Scientist: The target is RelE, an addiction module toxin from Treponema, and the binder is a nanobody.

The target sequence is: MAKKREFHEDEFEKIRLIPEAAEEYKKLDGSIKIEVDKKLAKLDKNPFLGFPLGNKANMDLTGFYKLYACGKSVRIVYRLLTPEKVEIIEVWGIGKRENMEAYKDVDDRKN

The starting nanobody is: EVQLVESGGGLVQAGGSLRLSCVASGITISNRPMAWYRQPPGNERDWVATISKTTLYYADSVKGRFTVSRDNAKNTLYLQMNSLEPEDTATYYCWDYISKIWGQGTLVTVSS

Here is the predicted structure of the unmutated complex.
Amino acid sequence: MAKKREFHEDEFEKIRLIPEAAEEYKKLDGSIKIEVDKKLAKLDKNPFLGFPLGNKANMDLTGFYKLYACGKSVRIVYRLLTPEKVEIIEVWGIGKRENMEAYKDVDDRKN
Amino acid sequence: EVQLVESGGGLVQAGGSLRLSCVASGITISNRPMAWYRQPPGNERDWVATISKTTLYYADSVKGRFTVSRDNAKNTLYLQMNSLEPEDTATYYCWDYISKIWGQGTLVTVSS
Repeated sequence: MAKKREFHEDEFEKIRLIPEAAEEYKKLDGSIKIEVDKKLAKLDKNPFLGFPLGNKANMDLTGFYKLYACGKSVRIVYRLLTPEKVEIIEVWGIGKRENMEAYKDVDDRKN
Repeated sequence: EVQLVESGGGLVQAGGSLRLSCVASGITISNRPMAWYRQPPGNERDWVATISKTTLYYADSVKGRFTVSRDNAKNTLYLQMNSLEPEDTATYYCWDYISKIWGQGTLVTVSS
């Protein structure tokens, strides 16, 4: 069995995963983790890479952004702390794109 | 009230150039993170370029051809588009990261 890949937060300047997103990362297949790490590396160098979210189906995701990995099959949801300086990119969710559940999970985590 | 109003869109032939403007009111744009996005017909809105206090960022598809800039005296964000391709055809939108407000968009059509 292949060795389980770990997220190495110390390899990123700005990327931080909240505890819930770290757990979602751990559950990803190893090949998906590789693609997610590549996308997070791009985001670390360009914090503005994602698309801004807004109101969706009784959820207010204003201030959050989406970014896709694995050819758009995996969604990364993050926010920018201090968009004026962009010192921290806070990842709030990593999961499959095909449903609204990832957005609902992020919305629930705001409280 | 924050308002962003884009202009400068139109019909241009492939290889041509066009400059878009986004006039802001209700905010002062100097040192403020702002962006251009575009929505091709029948497709999702895609990120194009961002200007922050210290850094300019570009999508790979536009690097070397597009330049984002601002004129603080006119409170206006610009997108200079050179070497235009038919794939650049889209409605272009201005975005303010702080107020989280979109402009209304300006249509760019690039013909072969």

Where do they meet?

Colleague: Mainly along the target loop from Asn46 to Pro52, with further contacts including Tyr65, Pro83 and Glu84. Numbering is sequential along each chain, without an antibody scheme. All structures are modelled, and every effect comes from comparing computed interfaces rather than from measurement.

Scientist: The first candidate is Y97K. In CDR3, Tyr97 rests against target Phe48 and Tyr65. What happens?

Colleague: It is predicted to destabilize the complex greatly. The nanobody has no reliable placement, so new contacts cannot be assigned. Lysine probably substitutes poorly for a ring between aromatic neighbours.

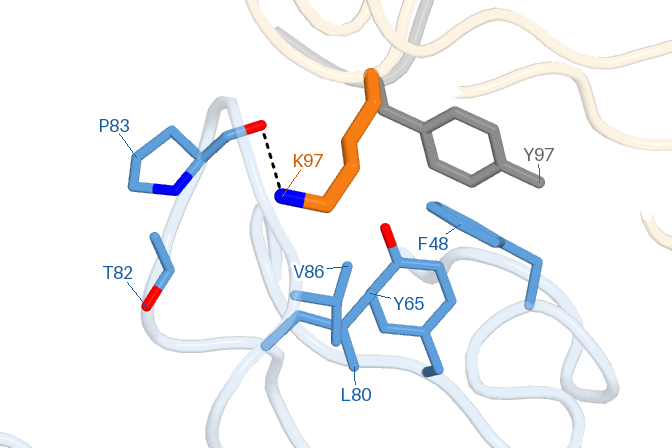
Y97K is shown near target Phe48 and Tyr65, with the old side chain gray, the new one orange and target residues blue. These views use one predicted model apiece and draw its polar contacts as dashes; a bond that most other predictions lack is treated as absent in the text.

Scientist: What about T50D in CDR2, where Thr50 touches target Phe48?

Colleague: Strong destabilization is predicted, with no dependable binding arrangement. A carboxylate beside a phenyl ring would likely lose water without gaining a charged partner.

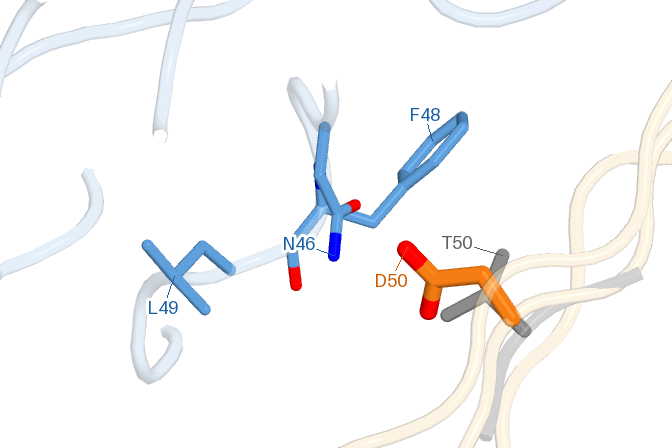
T50D is overlaid on the earlier pose, beside target Asn46, Phe48 and Leu49.

Scientist: Also in CDR2, Tyr57 lies against target Asn46, Pro47 and Phe48. How does Y57D fare?

Colleague: It is predicted to destabilize the complex, and the docking becomes uncertain. Short, charged aspartate presumably cannot cover the stretch of loop that tyrosine spans.

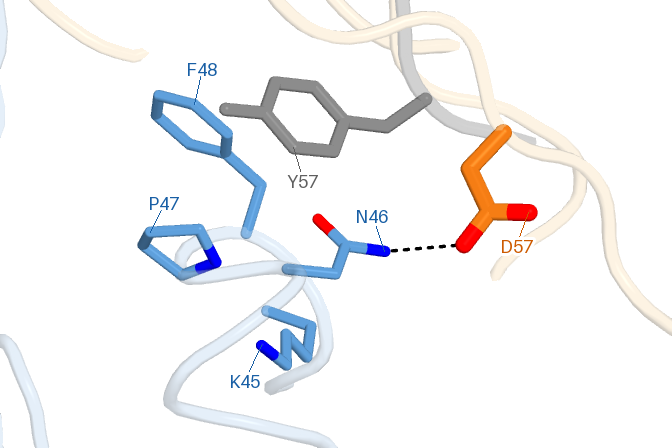
Y57D appears with target Lys45 through Phe48.

Scientist: And T50L, replacing the threonine next to target Phe48?

Colleague: The complex is predicted to be much less stable, and the nanobody's position is unresolved. Leucine may fit poorly in these surroundings, even though it is hydrophobic like its aromatic neighbour.

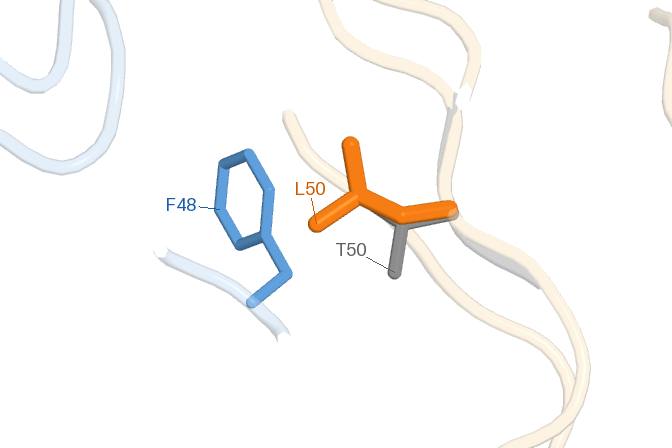
T50L is superimposed on the earlier pose, next to target Phe48.

Scientist: What does Y97S do to the tyrosine's contact with target Phe48 and Tyr65?

Colleague: It is predicted to destabilize the complex severely, leaving no trustworthy geometry. Serine retains a hydroxyl, so the loss suggests that tyrosine's ring and reach matter.

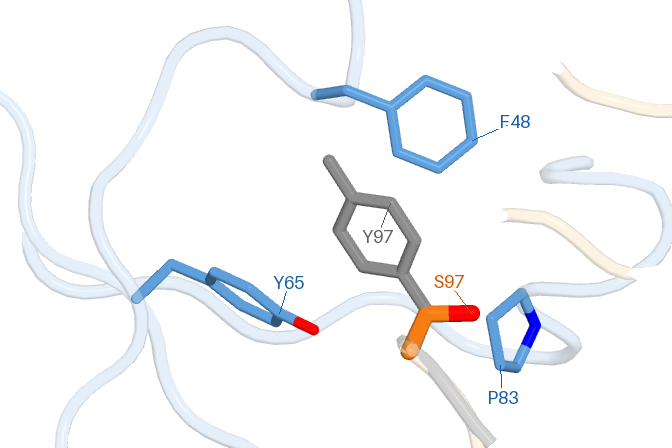
Y97S is laid onto the earlier pose, near target Phe48, Tyr65 and Pro83.

Scientist: The next candidate combines S52G, Y57L and Y97K. All three original residues touch target Phe48; Tyr57 also meets Asn46 and Pro47, and Tyr97 meets Tyr65.

Colleague: Together they are predicted to destabilize the complex greatly, and no clear docking emerges. Much of the packing around Phe48 is probably removed. Y97K is damaging alone, but the shares of the other replacements are unknown.

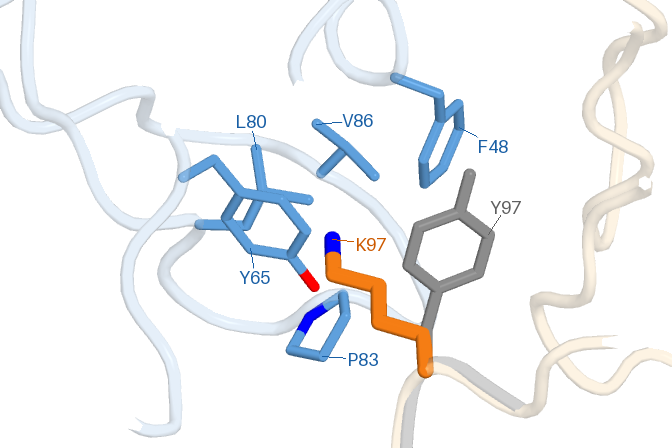
Y97K from this combination is overlaid on the earlier pose, near target Phe48 and Tyr65.

Scientist: How about R32H? Arg32, in CDR1, has no persistent contact with the target.

Colleague: That is predicted to stabilize the complex, and R32H enters the parent sequence. His32 makes no lasting contact either, but framework Glu44 gains a salt bridge with target Lys72. The effect may be indirect; the local contacts do not explain it.

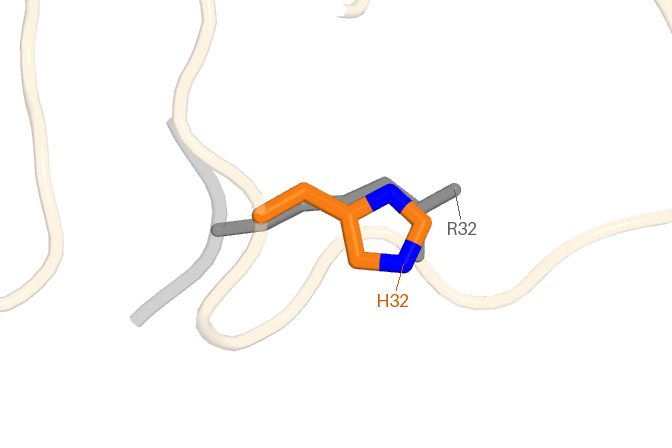
R32H is shown with no target residue close enough to draw.

Scientist: On that parent sequence, what does T50I do where Thr50 meets target Phe48?

Colleague: A large destabilization is predicted, without a reliable placement. Isoleucine keeps threonine's branching but exchanges its hydroxyl for a larger nonpolar group, which the present surroundings may not accommodate.

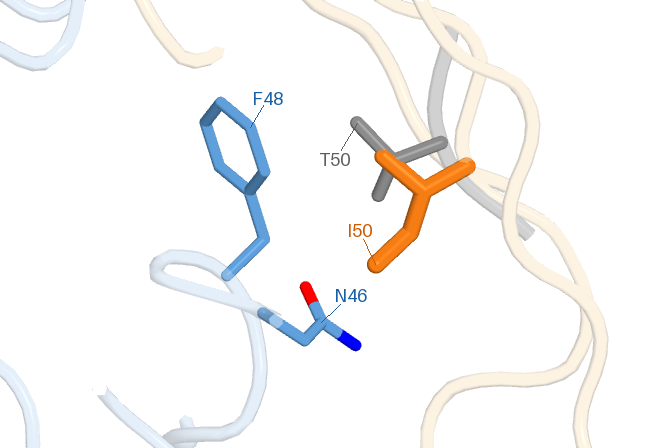
T50I appears beside target Asn46 and Phe48.

Scientist: In CDR3, Ile98 sits against target Pro83 and Glu84. What follows from I98Y?

Colleague: It is predicted to destabilize the complex markedly. Tyr98 keeps the Glu84 contact but loses Pro83, which the binder's Pro33 now touches. Compact isoleucine probably fits against the proline better than a long, flat side chain does.

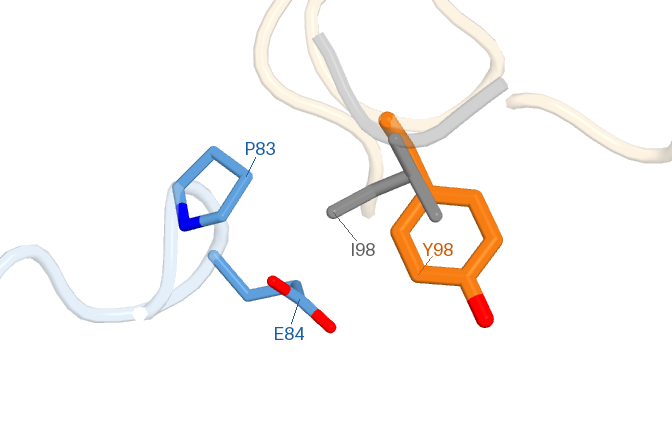
I98Y is shown with target Pro83 and Glu84.

Scientist: And Y57M, changing the tyrosine along target Asn46, Pro47 and Phe48?

Colleague: The prediction is a far less stable complex of uncertain geometry. Flexible methionine likely cannot reproduce the broad, rigid face of tyrosine.

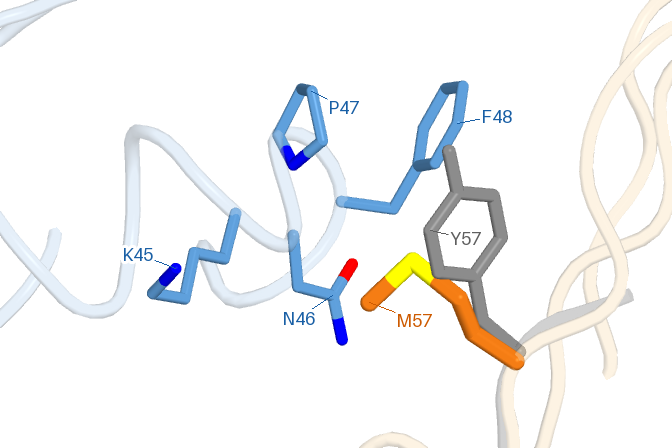
Y57M is superimposed on the earlier pose, alongside target Lys45 through Phe48.

Scientist: What about Y97N, at the tyrosine contacting target Phe48 and Tyr65?

Colleague: It is predicted to destabilize the complex strongly, and new contacts cannot be read reliably. With lysine, serine and asparagine all disfavored, this patch appears to prefer an aromatic partner.

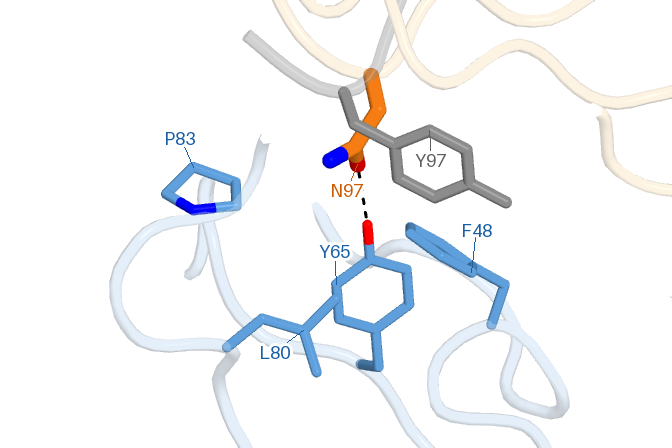
Y97N appears among target Phe48, Tyr65, Leu80 and Pro83.

Scientist: Ser52 in CDR2 touches target Phe48. How does S52V compare?

Colleague: Valine is predicted to destabilize the complex. It still touches Phe48, so the contacts offer no clear explanation. Its added bulk or the missing hydroxyl could be responsible.

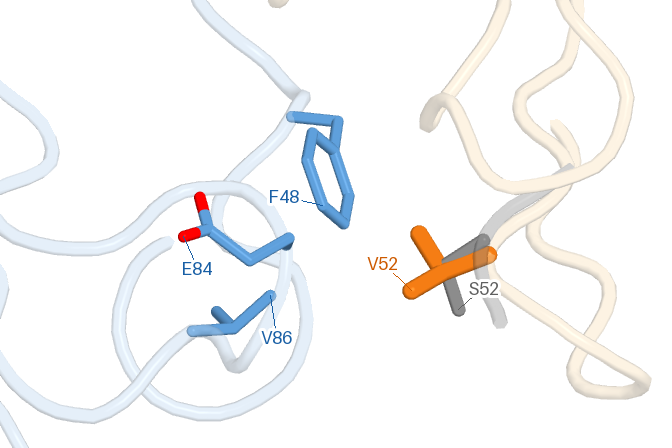
S52V is shown near target Phe48, Glu84 and Val86.

Scientist: Consider P33I, Y57W and W95I together. Pro33 in CDR1 meets target Phe48 and Glu84, Tyr57 spans Asn46 to Phe48, and Trp95 in CDR3 lies against Pro52.

Colleague: This candidate is predicted to destabilize the complex greatly, with no convincing arrangement of the partners. Reshaping all three CDRs may spoil the fit, but no single replacement can be blamed.

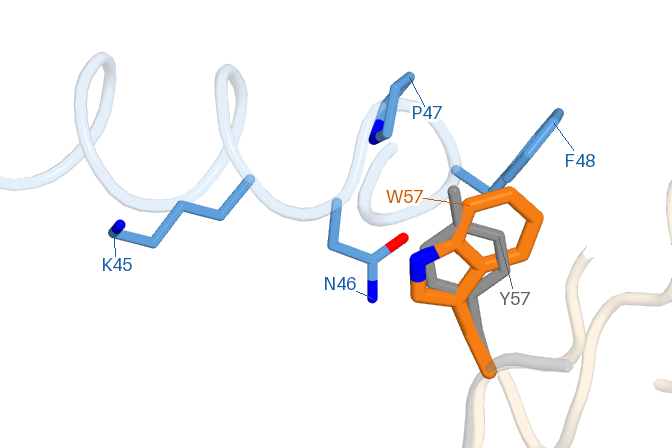
Y57W from this combination is laid onto the earlier pose, beside target Lys45 through Phe48.

Scientist: What about P33Y alone, replacing the proline against target Phe48 and Glu84?

Colleague: Severe destabilization is predicted, and the docking is unresolved. Proline is compact and restricts the backbone, so tyrosine could crowd the interface or loosen CDR1.

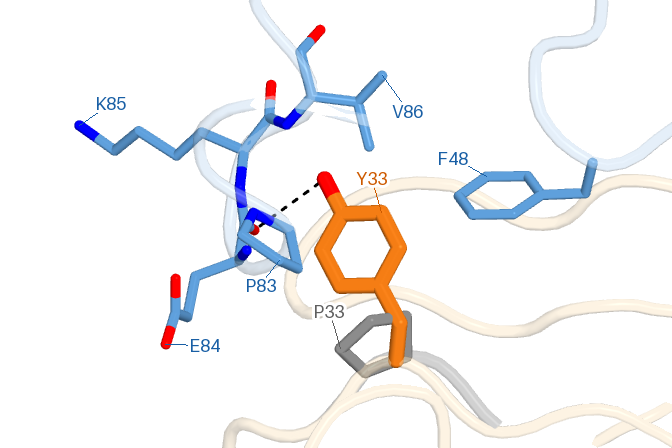
P33Y appears with target Phe48 and Pro83 through Val86.

Scientist: And P33L, T50H and S52D? All three original residues touch target Phe48, and Pro33 also reaches Glu84.

Colleague: The set is predicted to destabilize the complex sharply, leaving no dependable placement. Extra bulk and a charge around Phe48 are plausible causes, though their effects cannot be separated.

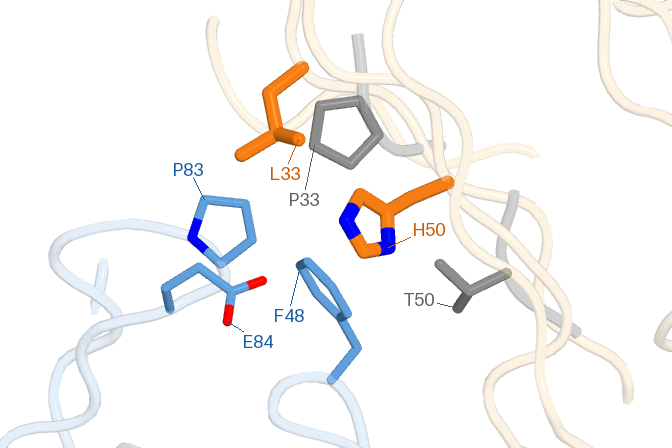
P33L and T50H are shown near target Phe48, Pro83 and Glu84.

Scientist: Lys100 in CDR3 rests on target Thr62 and Gly63. What does K100S do?

Colleague: It is predicted to stabilize the complex, and joins R32H in the parent sequence. Ser100 only grazes those residues, while binder Pro33 picks up a contact with target Pro83. Perhaps holding a long, charged lysine there costs more than its packing returns.

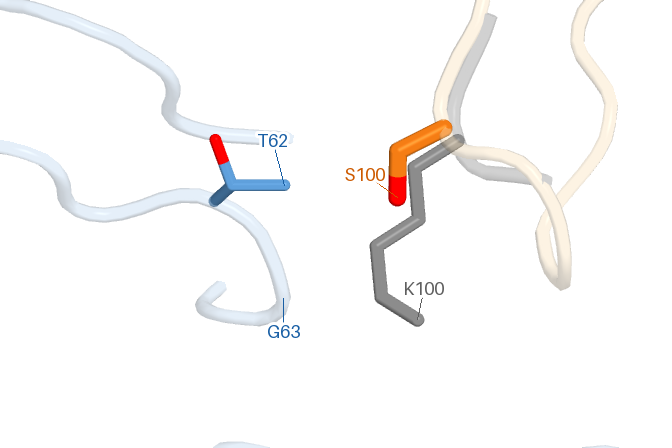
K100S appears beside target Thr62 and Gly63.

Scientist: How do T50L, Y57Q and W95V fare? Thr50 touches target Phe48, Tyr57 covers Asn46 to Phe48, and Trp95 meets Pro52.

Colleague: They are predicted to destabilize the complex greatly, and the binding geometry is unclear. T50L is unfavorable alone in the starting nanobody, and removing two aromatic side chains may add to the cost.

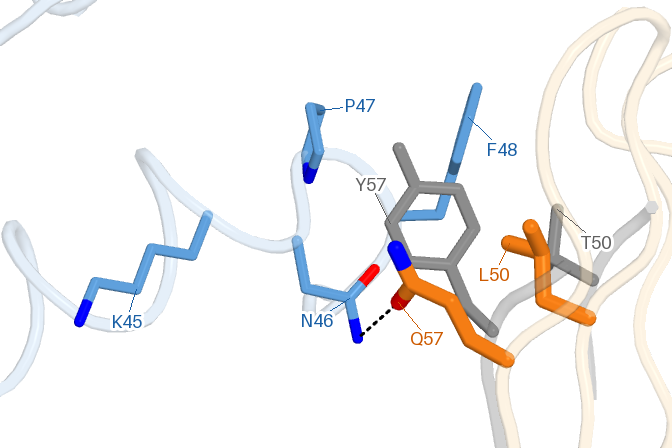
Y57Q and T50L are shown with target Lys45 through Phe48.

Scientist: What about T50I, K53G and W95Y? Thr50 touches target Phe48, Lys53 in CDR2 just brushes Glu84, and Trp95 meets Pro52.

Colleague: The combination is predicted to stabilize the complex, so all three enter the parent sequence. Ile50 contacts Phe48, Tyr95 keeps the Pro52 contact, and Gly53 has no consistent partner. Binder Tyr37 loses its hydrogen bond to the target's Gly50 backbone, and binder Tyr57 loses contact with Pro47, so the contacts alone do not explain the gain.

T50I by itself is strongly disfavored in an earlier parent sequence, which suggests that context matters. A flexible glycine or a smaller ring at position 95 might make room for isoleucine, but neither is tested separately, and Ser100 is now present too.

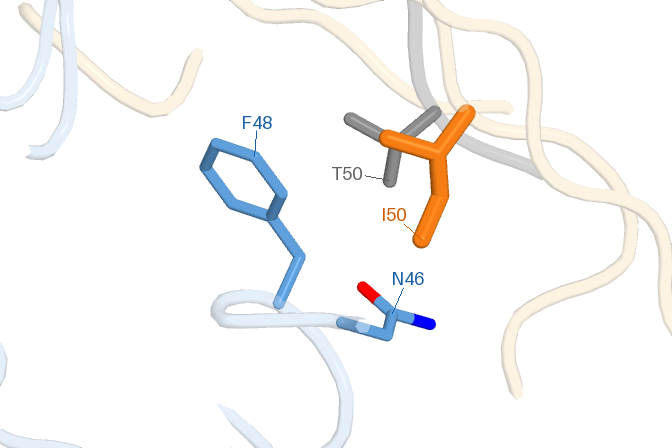
T50I from this combination appears beside target Asn46 and Phe48.

Scientist: And I50Y, Y57L and S100N? Ile50 contacts target Phe48, Tyr57 meets Asn46 and Phe48, and Ser100 skims Thr62 and Gly63.

Colleague: A large destabilization is predicted, with no reliable docking, so the parent sequence stays. Tyr50 might crowd Phe48 while Leu57 covers less of the loop, though the individual effects are unknown.

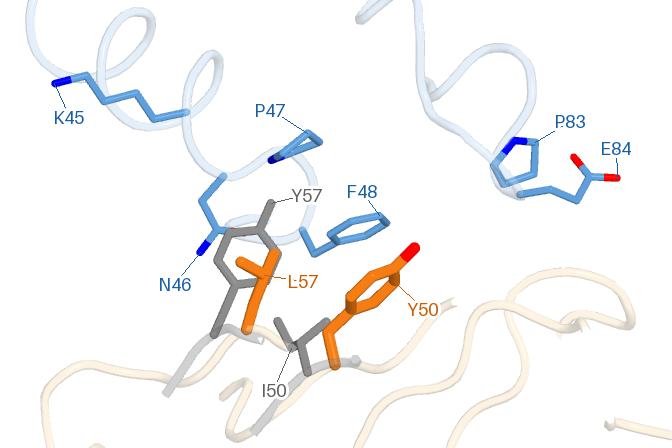
Y57L and I50Y are shown near target Asn46, Phe48, Pro83 and Glu84.

Scientist: Which design is best overall?

Colleague: The one carrying R32H, T50I, K53G, W95Y and K100S. Its interface is modelled with confidence, and its complex is predicted to be far more stable than the starting one.

Its sequence is: EVQLVESGGGLVQAGGSLRLSCVASGITISNHPMAWYRQPPGNERDWVAIISGTTLYYADSVKGRFTVSRDNAKNTLYLQMNSLEPEDTATYYCYDYISSIWGQGTLVTVSS

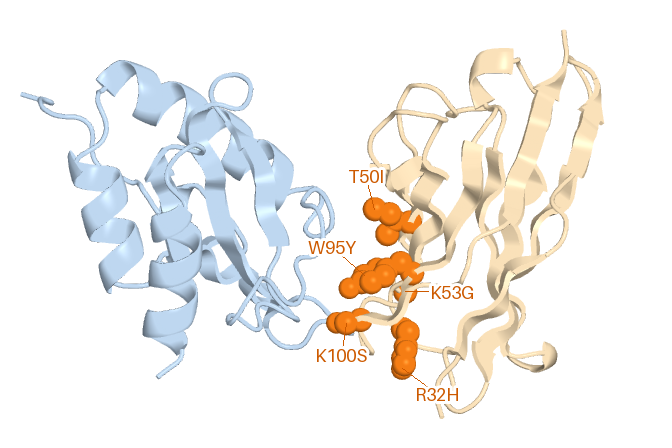
The final complex shows the target in pale blue, the binder in pale orange and side chains that differ from the start as orange spheres.

Scientist: So what does this target want from a binder?

Colleague: The predictions favor a snug, uncharged enclosure for target Phe48, built from binder Pro33, Ile50, Ser52, Tyr57 and Tyr97. They prefer tyrosine at 57 and 97, compact proline at 33 and small serine at 52. Position 50 depends on its surroundings, with isoleucine favored only in the candidate that also brings Gly53 and Tyr95.

Nearby, target Phe51 and Pro52 are covered by binder Tyr37 and Trp102, with Arg45 against the former and an aromatic residue at 95 against the latter. Binder Ile98 suits target Pro83 and Glu84, and binder Glu44 pairs with target Lys72, although the framework contacts are not tested by replacement. At the binder's margins, histidine is favored over arginine at 32, and serine over lysine at 100.

The predictions argue against putting charges beside Phe48, giving up the tyrosines that flank it, or placing a bulky tyrosine at 33 or 98. They also favor judging replacements in context, since one that is costly alone can belong to a better combination.